Nanobody variants against an integron-associated protein from Alteromonadales

The target is an integron-associated effector binding protein domain-containing protein from Alteromonadales, and the sequence used here may represent one domain of it. The site is a surface made of beta strands and nearby loops.

Target sequence: MEVKSINLRSSTADCKEQPTVEWSNFDLSVRFKNWMNEDVQLNFFDVPHFKFLSSDESTVSNLSDDQVYEVQSSDLLENLIQCDEIAAEEGFKHWFIGFNEIGSFIEVVFRSFTEK

Starting binder, a 125-residue nanobody (VHH): QVQLQESGGGLVQAGGSLRLSCTTSGFTFNTGAASWFRQAPGEEREFVGAISWRFGRTDYADSVEGRFTISRDNAKNTFYLQMNSLKTEDTAVYYCARPRDSYVFSNLPDYYGVWGQGTQVTVSS

Computed backbone of the complex, before any changes:
Amino acid sequence: MEVKSINLRSSTADCKEQPTVEWSNFDLSVRFKNWMNEDVQLNFFDVPHFKFLSSDESTVSNLSDDQVYEVQSSDLLENLIQCDEIAAEEGFKHWFIGFNEIGSFIEVVFRSFTEK
Amino acid sequence: QVQLQESGGGLVQAGGSLRLSCTTSGFTFNTGAASWFRQAPGEEREFVGAISWRFGRTDYADSVEGRFTISRDNAKNTFYLQMNSLKTEDTAVYYCARPRDSYVFSNLPDYYGVWGQGTQVTVSS
């Protein structure tokens, strides 16, 4: 799996508590406090897929869990296209968002994104 | 090549309204995403708002939510930022931008491949 690092405004490193995740009407909100105890909200729009992964899972075991990655040439996106869940030209992205203090990633497929 | 040009900036009193325009040239694009950013002196570029017309999705910075609206005139290949209830904190150079992926947006500047030259908005008390 080929990935590239994504630089958010806020780091997900050293967040002591599990992030709060809300999924409603295909939009995903991920709320956490960063290492400086500041509130961060990640908003993902048009989300057909998300899940939590342990950092020990083979899919992500070679990734640093204090970073955010975008998957290049995603097998998951290709499968969603083959199943008619999404269309190829619709701008979907596939990310892993690492939370190192809880040893986890959030996997998300989405179109548009904001960090507030 | 896609080129962007902002217009409509100027001096306005606090509480007033102003409408910015962004005209595209070089390539006509029927549907897509577009964003407005702004930059005050000594600051980084700040996200103002974005729209994806293809997917009917909008988002605005909290500081402008409810006061600013993005719209488009398809016949003129132009999109707009309507700014109401202006505050002195809105003083900045305003930029329109096109994302590298034409149909989706982010509030992160690195997602944008084409930027206009900017138009100054000054809000006086």

All structures and binding effects here are computed, not measured. Residues are numbered sequentially along each chain, with no antibody scheme applied. Each trial is compared with the parent sequence, meaning the best design up to that point. The first parent is the starting nanobody, which cannot be placed on the target with confidence.

Under D59R, in the binder's CDR2, predicted affinity for the target goes down. The mutation swaps a short acidic side chain for a long basic one. Neither version has a dependable pose, so contacts cannot explain the result, and D59 stays.

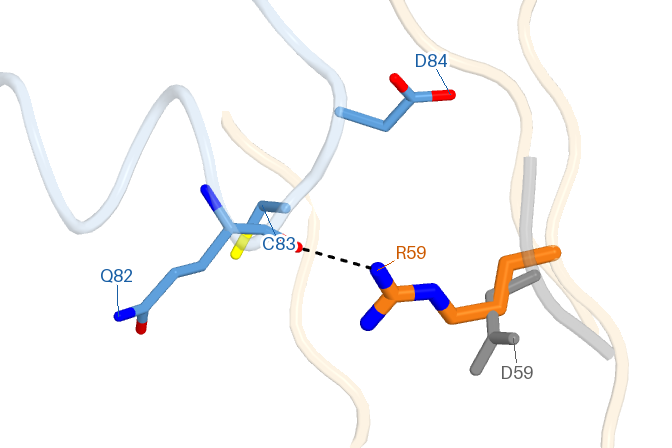
Binder mutation D59R, with the old side chain in gray, the new one in orange and target residues Q82, C83 and D84 in blue. These views use one predicted model apiece and draw its polar contacts as dashes; only those that persist from model to model count as bonds in the text.

The verdict on R54L, also in CDR2, is reduced predicted binding. Leucine removes a positive charge and the side chain's ability to hydrogen bond, but the binder's position is uncertain both before and after, leaving the cause open. The parent sequence is unchanged.

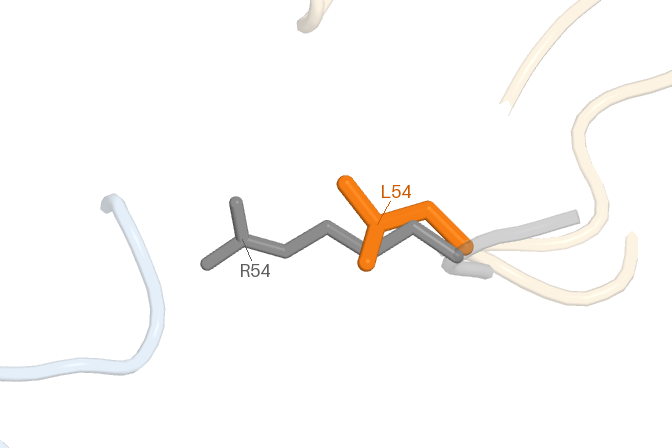
Binder mutation R54L, with no target residue near enough to draw.

F55E vs. the parent sequence: predicted to be weaker. An acid replaces an aromatic ring at the next CDR2 position. Again there is no reliable complex to interpret, and the mutation is dropped.

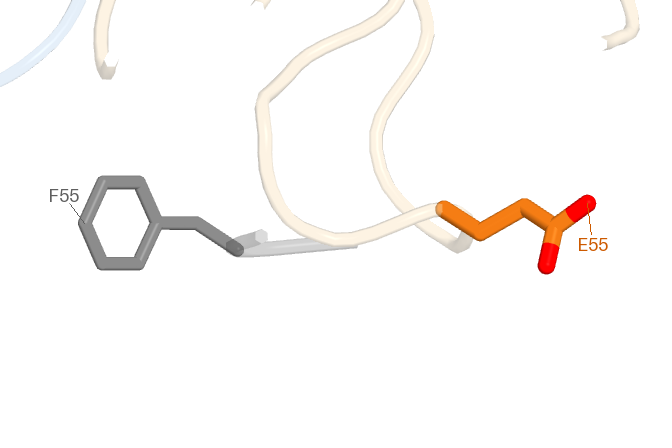
Binder mutation F55E, with no target residue within drawing range.

Under S106T, in CDR3, modelled affinity goes up. The nanobody now takes a well-defined position, with T106 hydrogen bonding to the backbone of target F113 and resting against that residue. Threonine keeps serine's hydroxyl and adds a methyl group, and its branched side chain favors an extended backbone. Both features plausibly help the loop lie along a target strand. S106T joins the parent sequence.

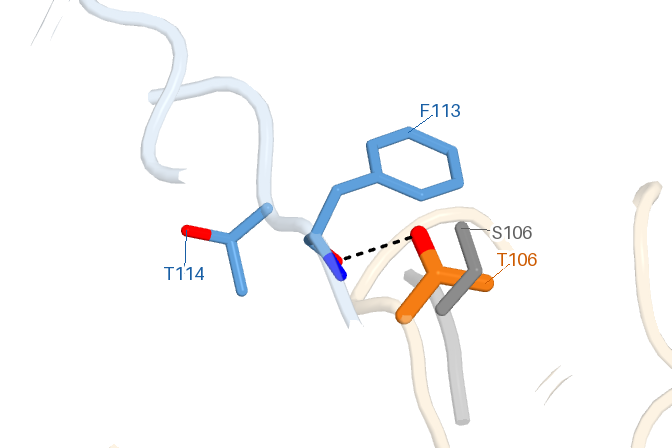
Binder mutation S106T beside target F113 and T114.

The verdict on F105G is sharply reduced predicted binding. In the parent, this CDR3 residue lies against target F45 and S112, while its backbone hydrogen bonds to target S112 and to the backbone of target F113. With glycine, the pose becomes uncertain. Glycine could in principle make the same backbone bonds, so the likely costs are the missing ring and a floppier loop. The mutation is not kept.

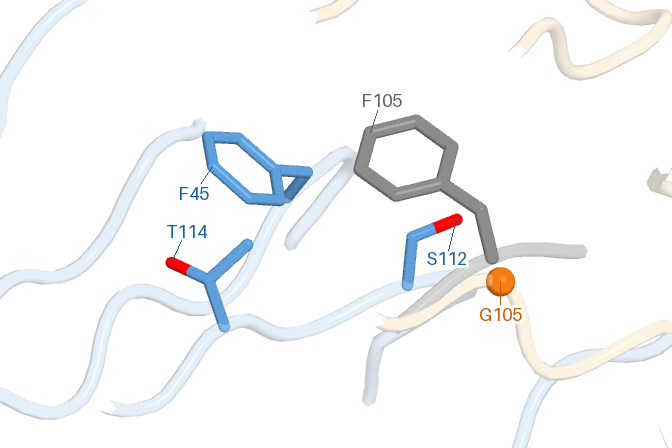
Binder mutation F105G with target F45, S112 and T114.

F55G plus N107W vs. the parent sequence: predicted to be much weaker. Binder F55 only grazes target D46 and R111, whereas N107, in CDR3, sits against target T114 and hydrogen bonds to the backbone of target E115. The double mutant has no trustworthy placement. Bulky tryptophan may be unable to replace the small amide, or glycine may loosen CDR2, but the trial cannot separate these effects. Both mutations are discarded.

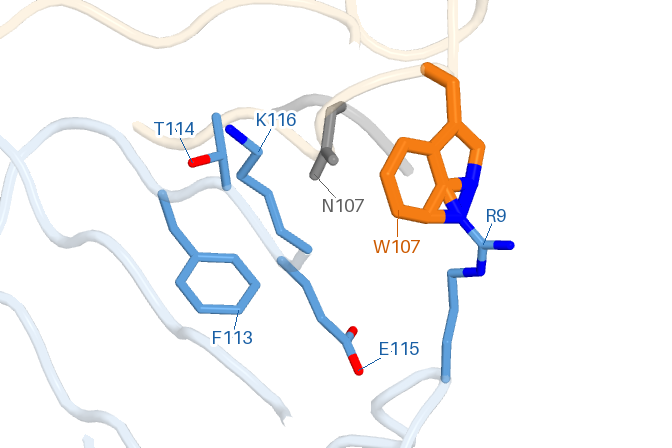
Binder mutation N107W with target R9 and F113 through K116.

Under L108A, computed affinity falls steeply. The CDR3 leucine makes a hydrophobic contact with target F113, and the alanine variant no longer settles into a clear pose. A methyl group is probably too short to cover the aromatic surface that leucine reaches. L108 stays.

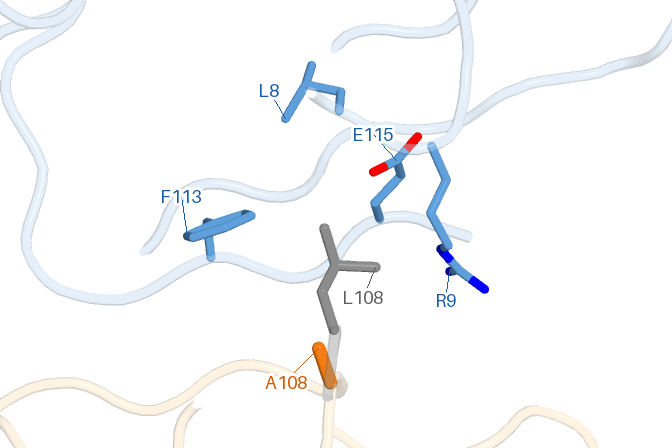
Binder mutation L108A with target L8, R9, F113 and E115.

The verdict on R54F with T106D is greatly reduced binding in the model. Binder R54 forms a salt bridge with target E90, which phenylalanine cannot make. Aspartate at 106 replaces the hydroxyl and methyl next to target F113 with a charge that may be costly to bury. The variant cannot be positioned reliably, and either mutation could be responsible. Neither is carried forward.

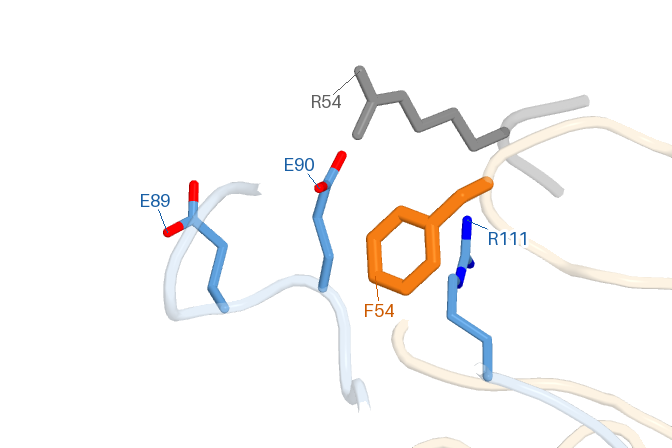
Binder mutation R54F with target E89, E90 and R111.

R54S plus F105Y vs. the parent sequence: predicted to be stronger. Binder S54 gives up the salt bridge to target E90 and just brushes target R111. Binder Y105 keeps the phenylalanine's packing against target F45 and S112, along with its backbone hydrogen bonds. Elsewhere, binder D59 loses its contact with target F45 and its salt bridge to target K116. These changes are mostly losses and do not account for the gain. Both mutations enter the parent sequence.

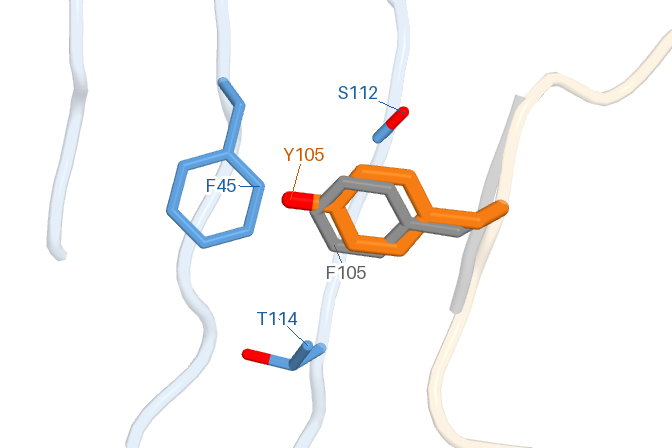
Binder mutation F105Y with target F45, S112 and T114.

Under Y105F, which restores phenylalanine while leaving S54 in place, predicted affinity drops a long way. The pose that held binder Y105 against target F45, S112 and F113 is no longer dependable. This isolates the tyrosine hydroxyl as important when position 54 is serine, and suggests that R54S alone does not supply the previous gain. The hydroxyl has no modelled hydrogen-bond partner on the target, so its role is unexplained. Y105 is retained.

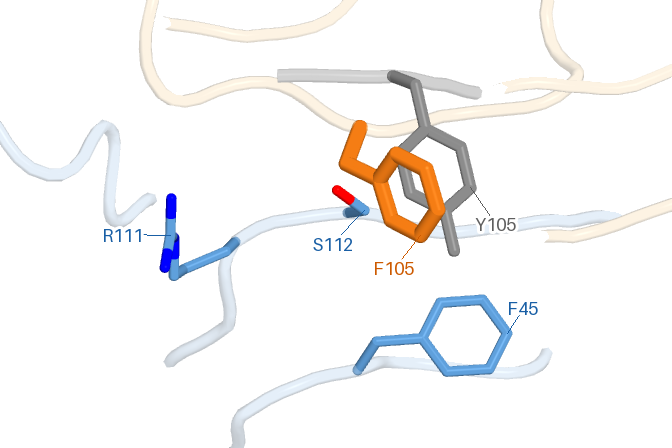
Binder mutation Y105F with target F45, R111 and S112.

The verdict on F55S is improved predicted binding. In the current parent, the ring leans on target R111. Serine makes only glancing contact with target D46 and R111, but its binder neighbor S54 gains a hydrogen bond to that arginine. Removing the ring may let a small polar group approach this charged patch. The earlier glutamate is longer and charged, and the earlier glycine came with N107W, so neither conflicts with that reading. F55S is carried forward.

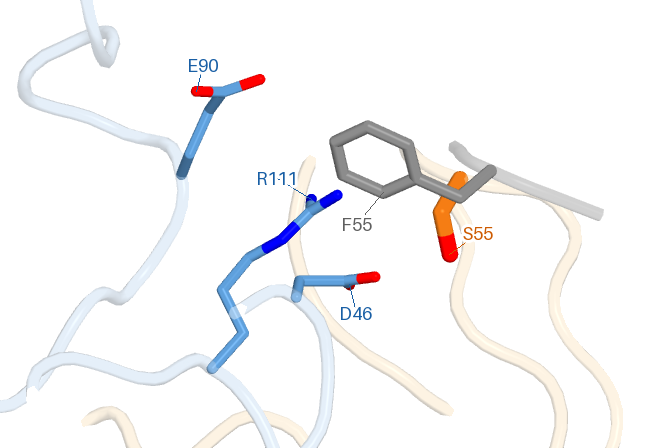
Binder mutation F55S with target D46, E90 and R111.

Y103W plus Y111W, both in CDR3, vs. the parent sequence: computed to be far weaker. Binder Y103 hydrogen bonds to target E70 and nestles against target K93, W95 and F113, while tryptophan lies instead on target E89, E90 and G91. Binder Y111 hydrogen bonds to the backbone of target N7 and touches target F113. Tryptophan there contacts target I6, W95 and F113 but lacks the hydrogen bond. Binder V104 also shifts from target R111 to K93 and F113, and binder L108 loses touch with target L8. The larger rings seem to displace the loop while sacrificing the tyrosines' polar contacts, though neither mutation can be blamed alone. Both tyrosines stay.

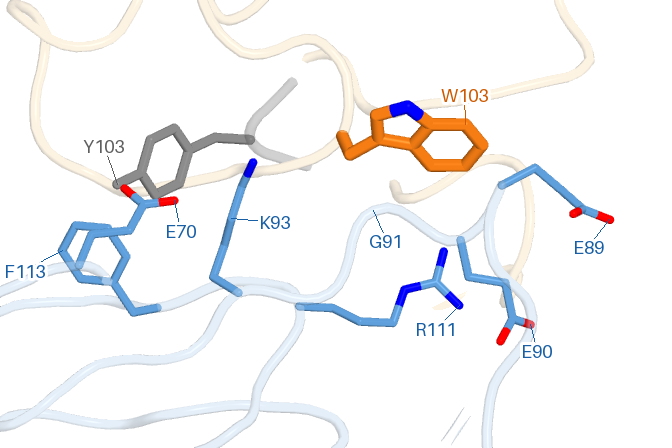
Binder mutation Y103W with target residues including E70, E90, K93 and F113.

Under V104F, expected affinity goes down markedly. The CDR3 valine rests on target R111, whereas phenylalanine reaches target K93 and F113. Binder Y103 uses that same surface in the parent, so the added ring may compete with its neighbor for room. The parent sequence keeps V104.

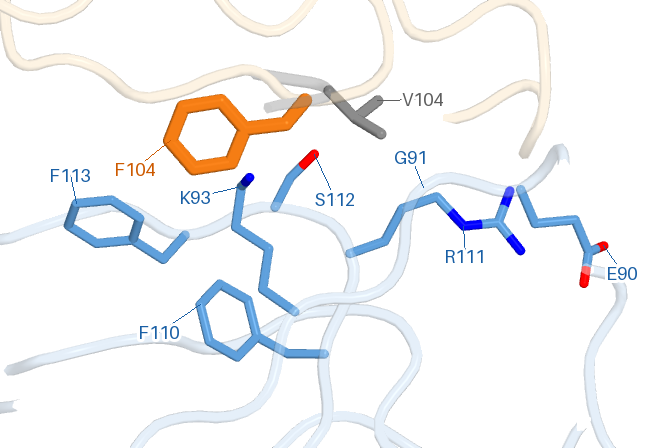
Binder mutation V104F with target residues including G91, K93, R111 and F113.

The verdict on Y111H is heavily reduced predicted binding. Tyrosine spans target F113 and the backbone of target N7, and with histidine no convincing complex emerges. The smaller, more polar ring probably cannot reach that backbone while keeping the aromatic contact. Y111 remains.

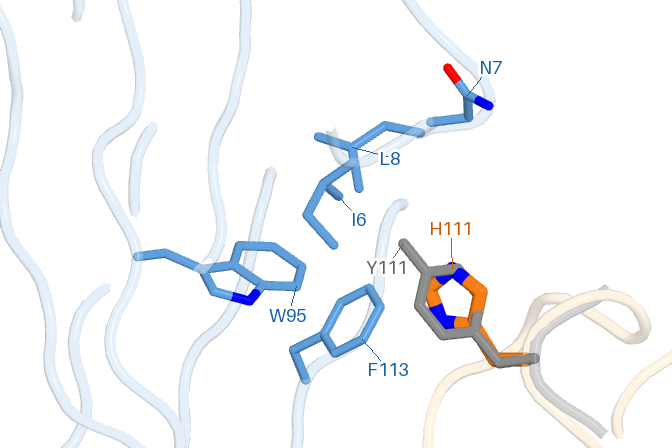
Binder mutation Y111H with target I6, N7, L8, W95 and F113.

S102G vs. the parent sequence: predicted to be stronger. Both residues merely skim target G91 and K93, and the differences appear elsewhere in CDR3. Binder Y103 gains a hydrogen bond to target W95, while the backbone of binder Y105 loses its bond to target S112. Glycine may permit a backbone shape that seats Y103 better. The mutation is kept.

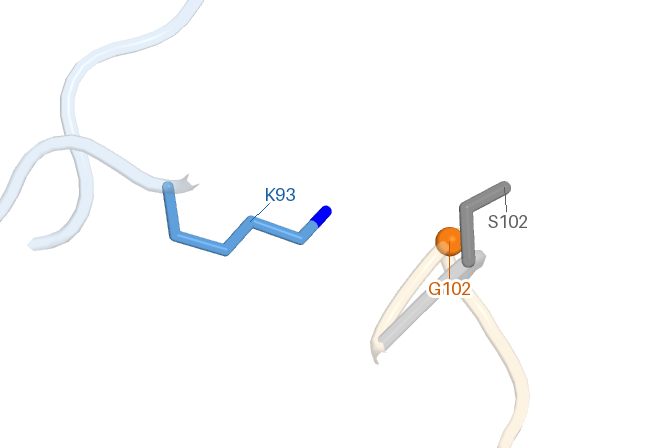
Binder mutation S102G beside target K93.

This last variant is the best overall. It carries R54S, F55S, S102G, F105Y and S106T, has a confidently modelled interface, and is predicted to bind far better than the starting nanobody.

Final sequence: QVQLQESGGGLVQAGGSLRLSCTTSGFTFNTGAASWFRQAPGEEREFVGAISWSSGRTDYADSVEGRFTISRDNAKNTFYLQMNSLKTEDTAVYYCARPRDGYVYTNLPDYYGVWGQGTQVTVSS

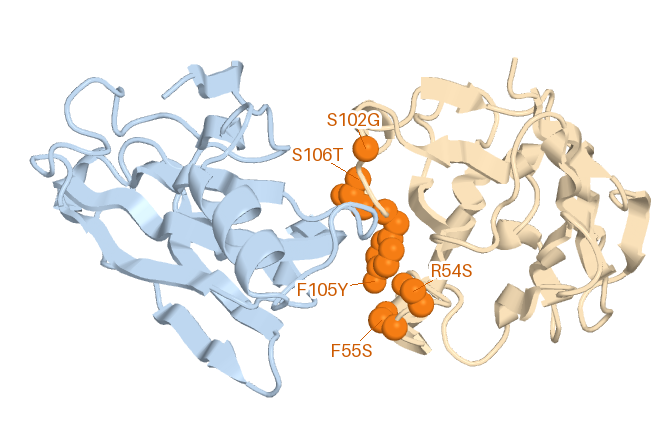
The final complex, with the target in pale blue, the binder in pale orange and side chains that differ from the start as orange spheres.

The predictions favor a binder whose CDR3 pairs with the target strand from S112 to E115 and surrounds target F113. Along that strand, the binder does best with tyrosine at 105, threonine at 106 and a hydrophobic side chain with leucine's reach at 108, while its N107 bonds to the target backbone. Binder tyrosines 103 and 111 combine packing on target F113 with hydrogen bonds, the former to target E70 and W95 and the latter to the backbone of target N7.

Around this core, the models prefer compact binder residues: glycine at 102, valine at 104 and, with Y105 present, serines at 54 and 55 near target R111. Binder R57 forms salt bridges with target D27 and D46, as does binder D101 with target K4, although neither position is tested. The changes to avoid are trimming side chains at 105, 108 or 111 and placing a large ring at 104. Leucine at 54, glutamate at 55 and arginine at 59 are disfavored in the starting background. Tryptophan at 103, 107 or 111 and aspartate at 106 also look unfavorable, but that evidence comes only from paired mutations.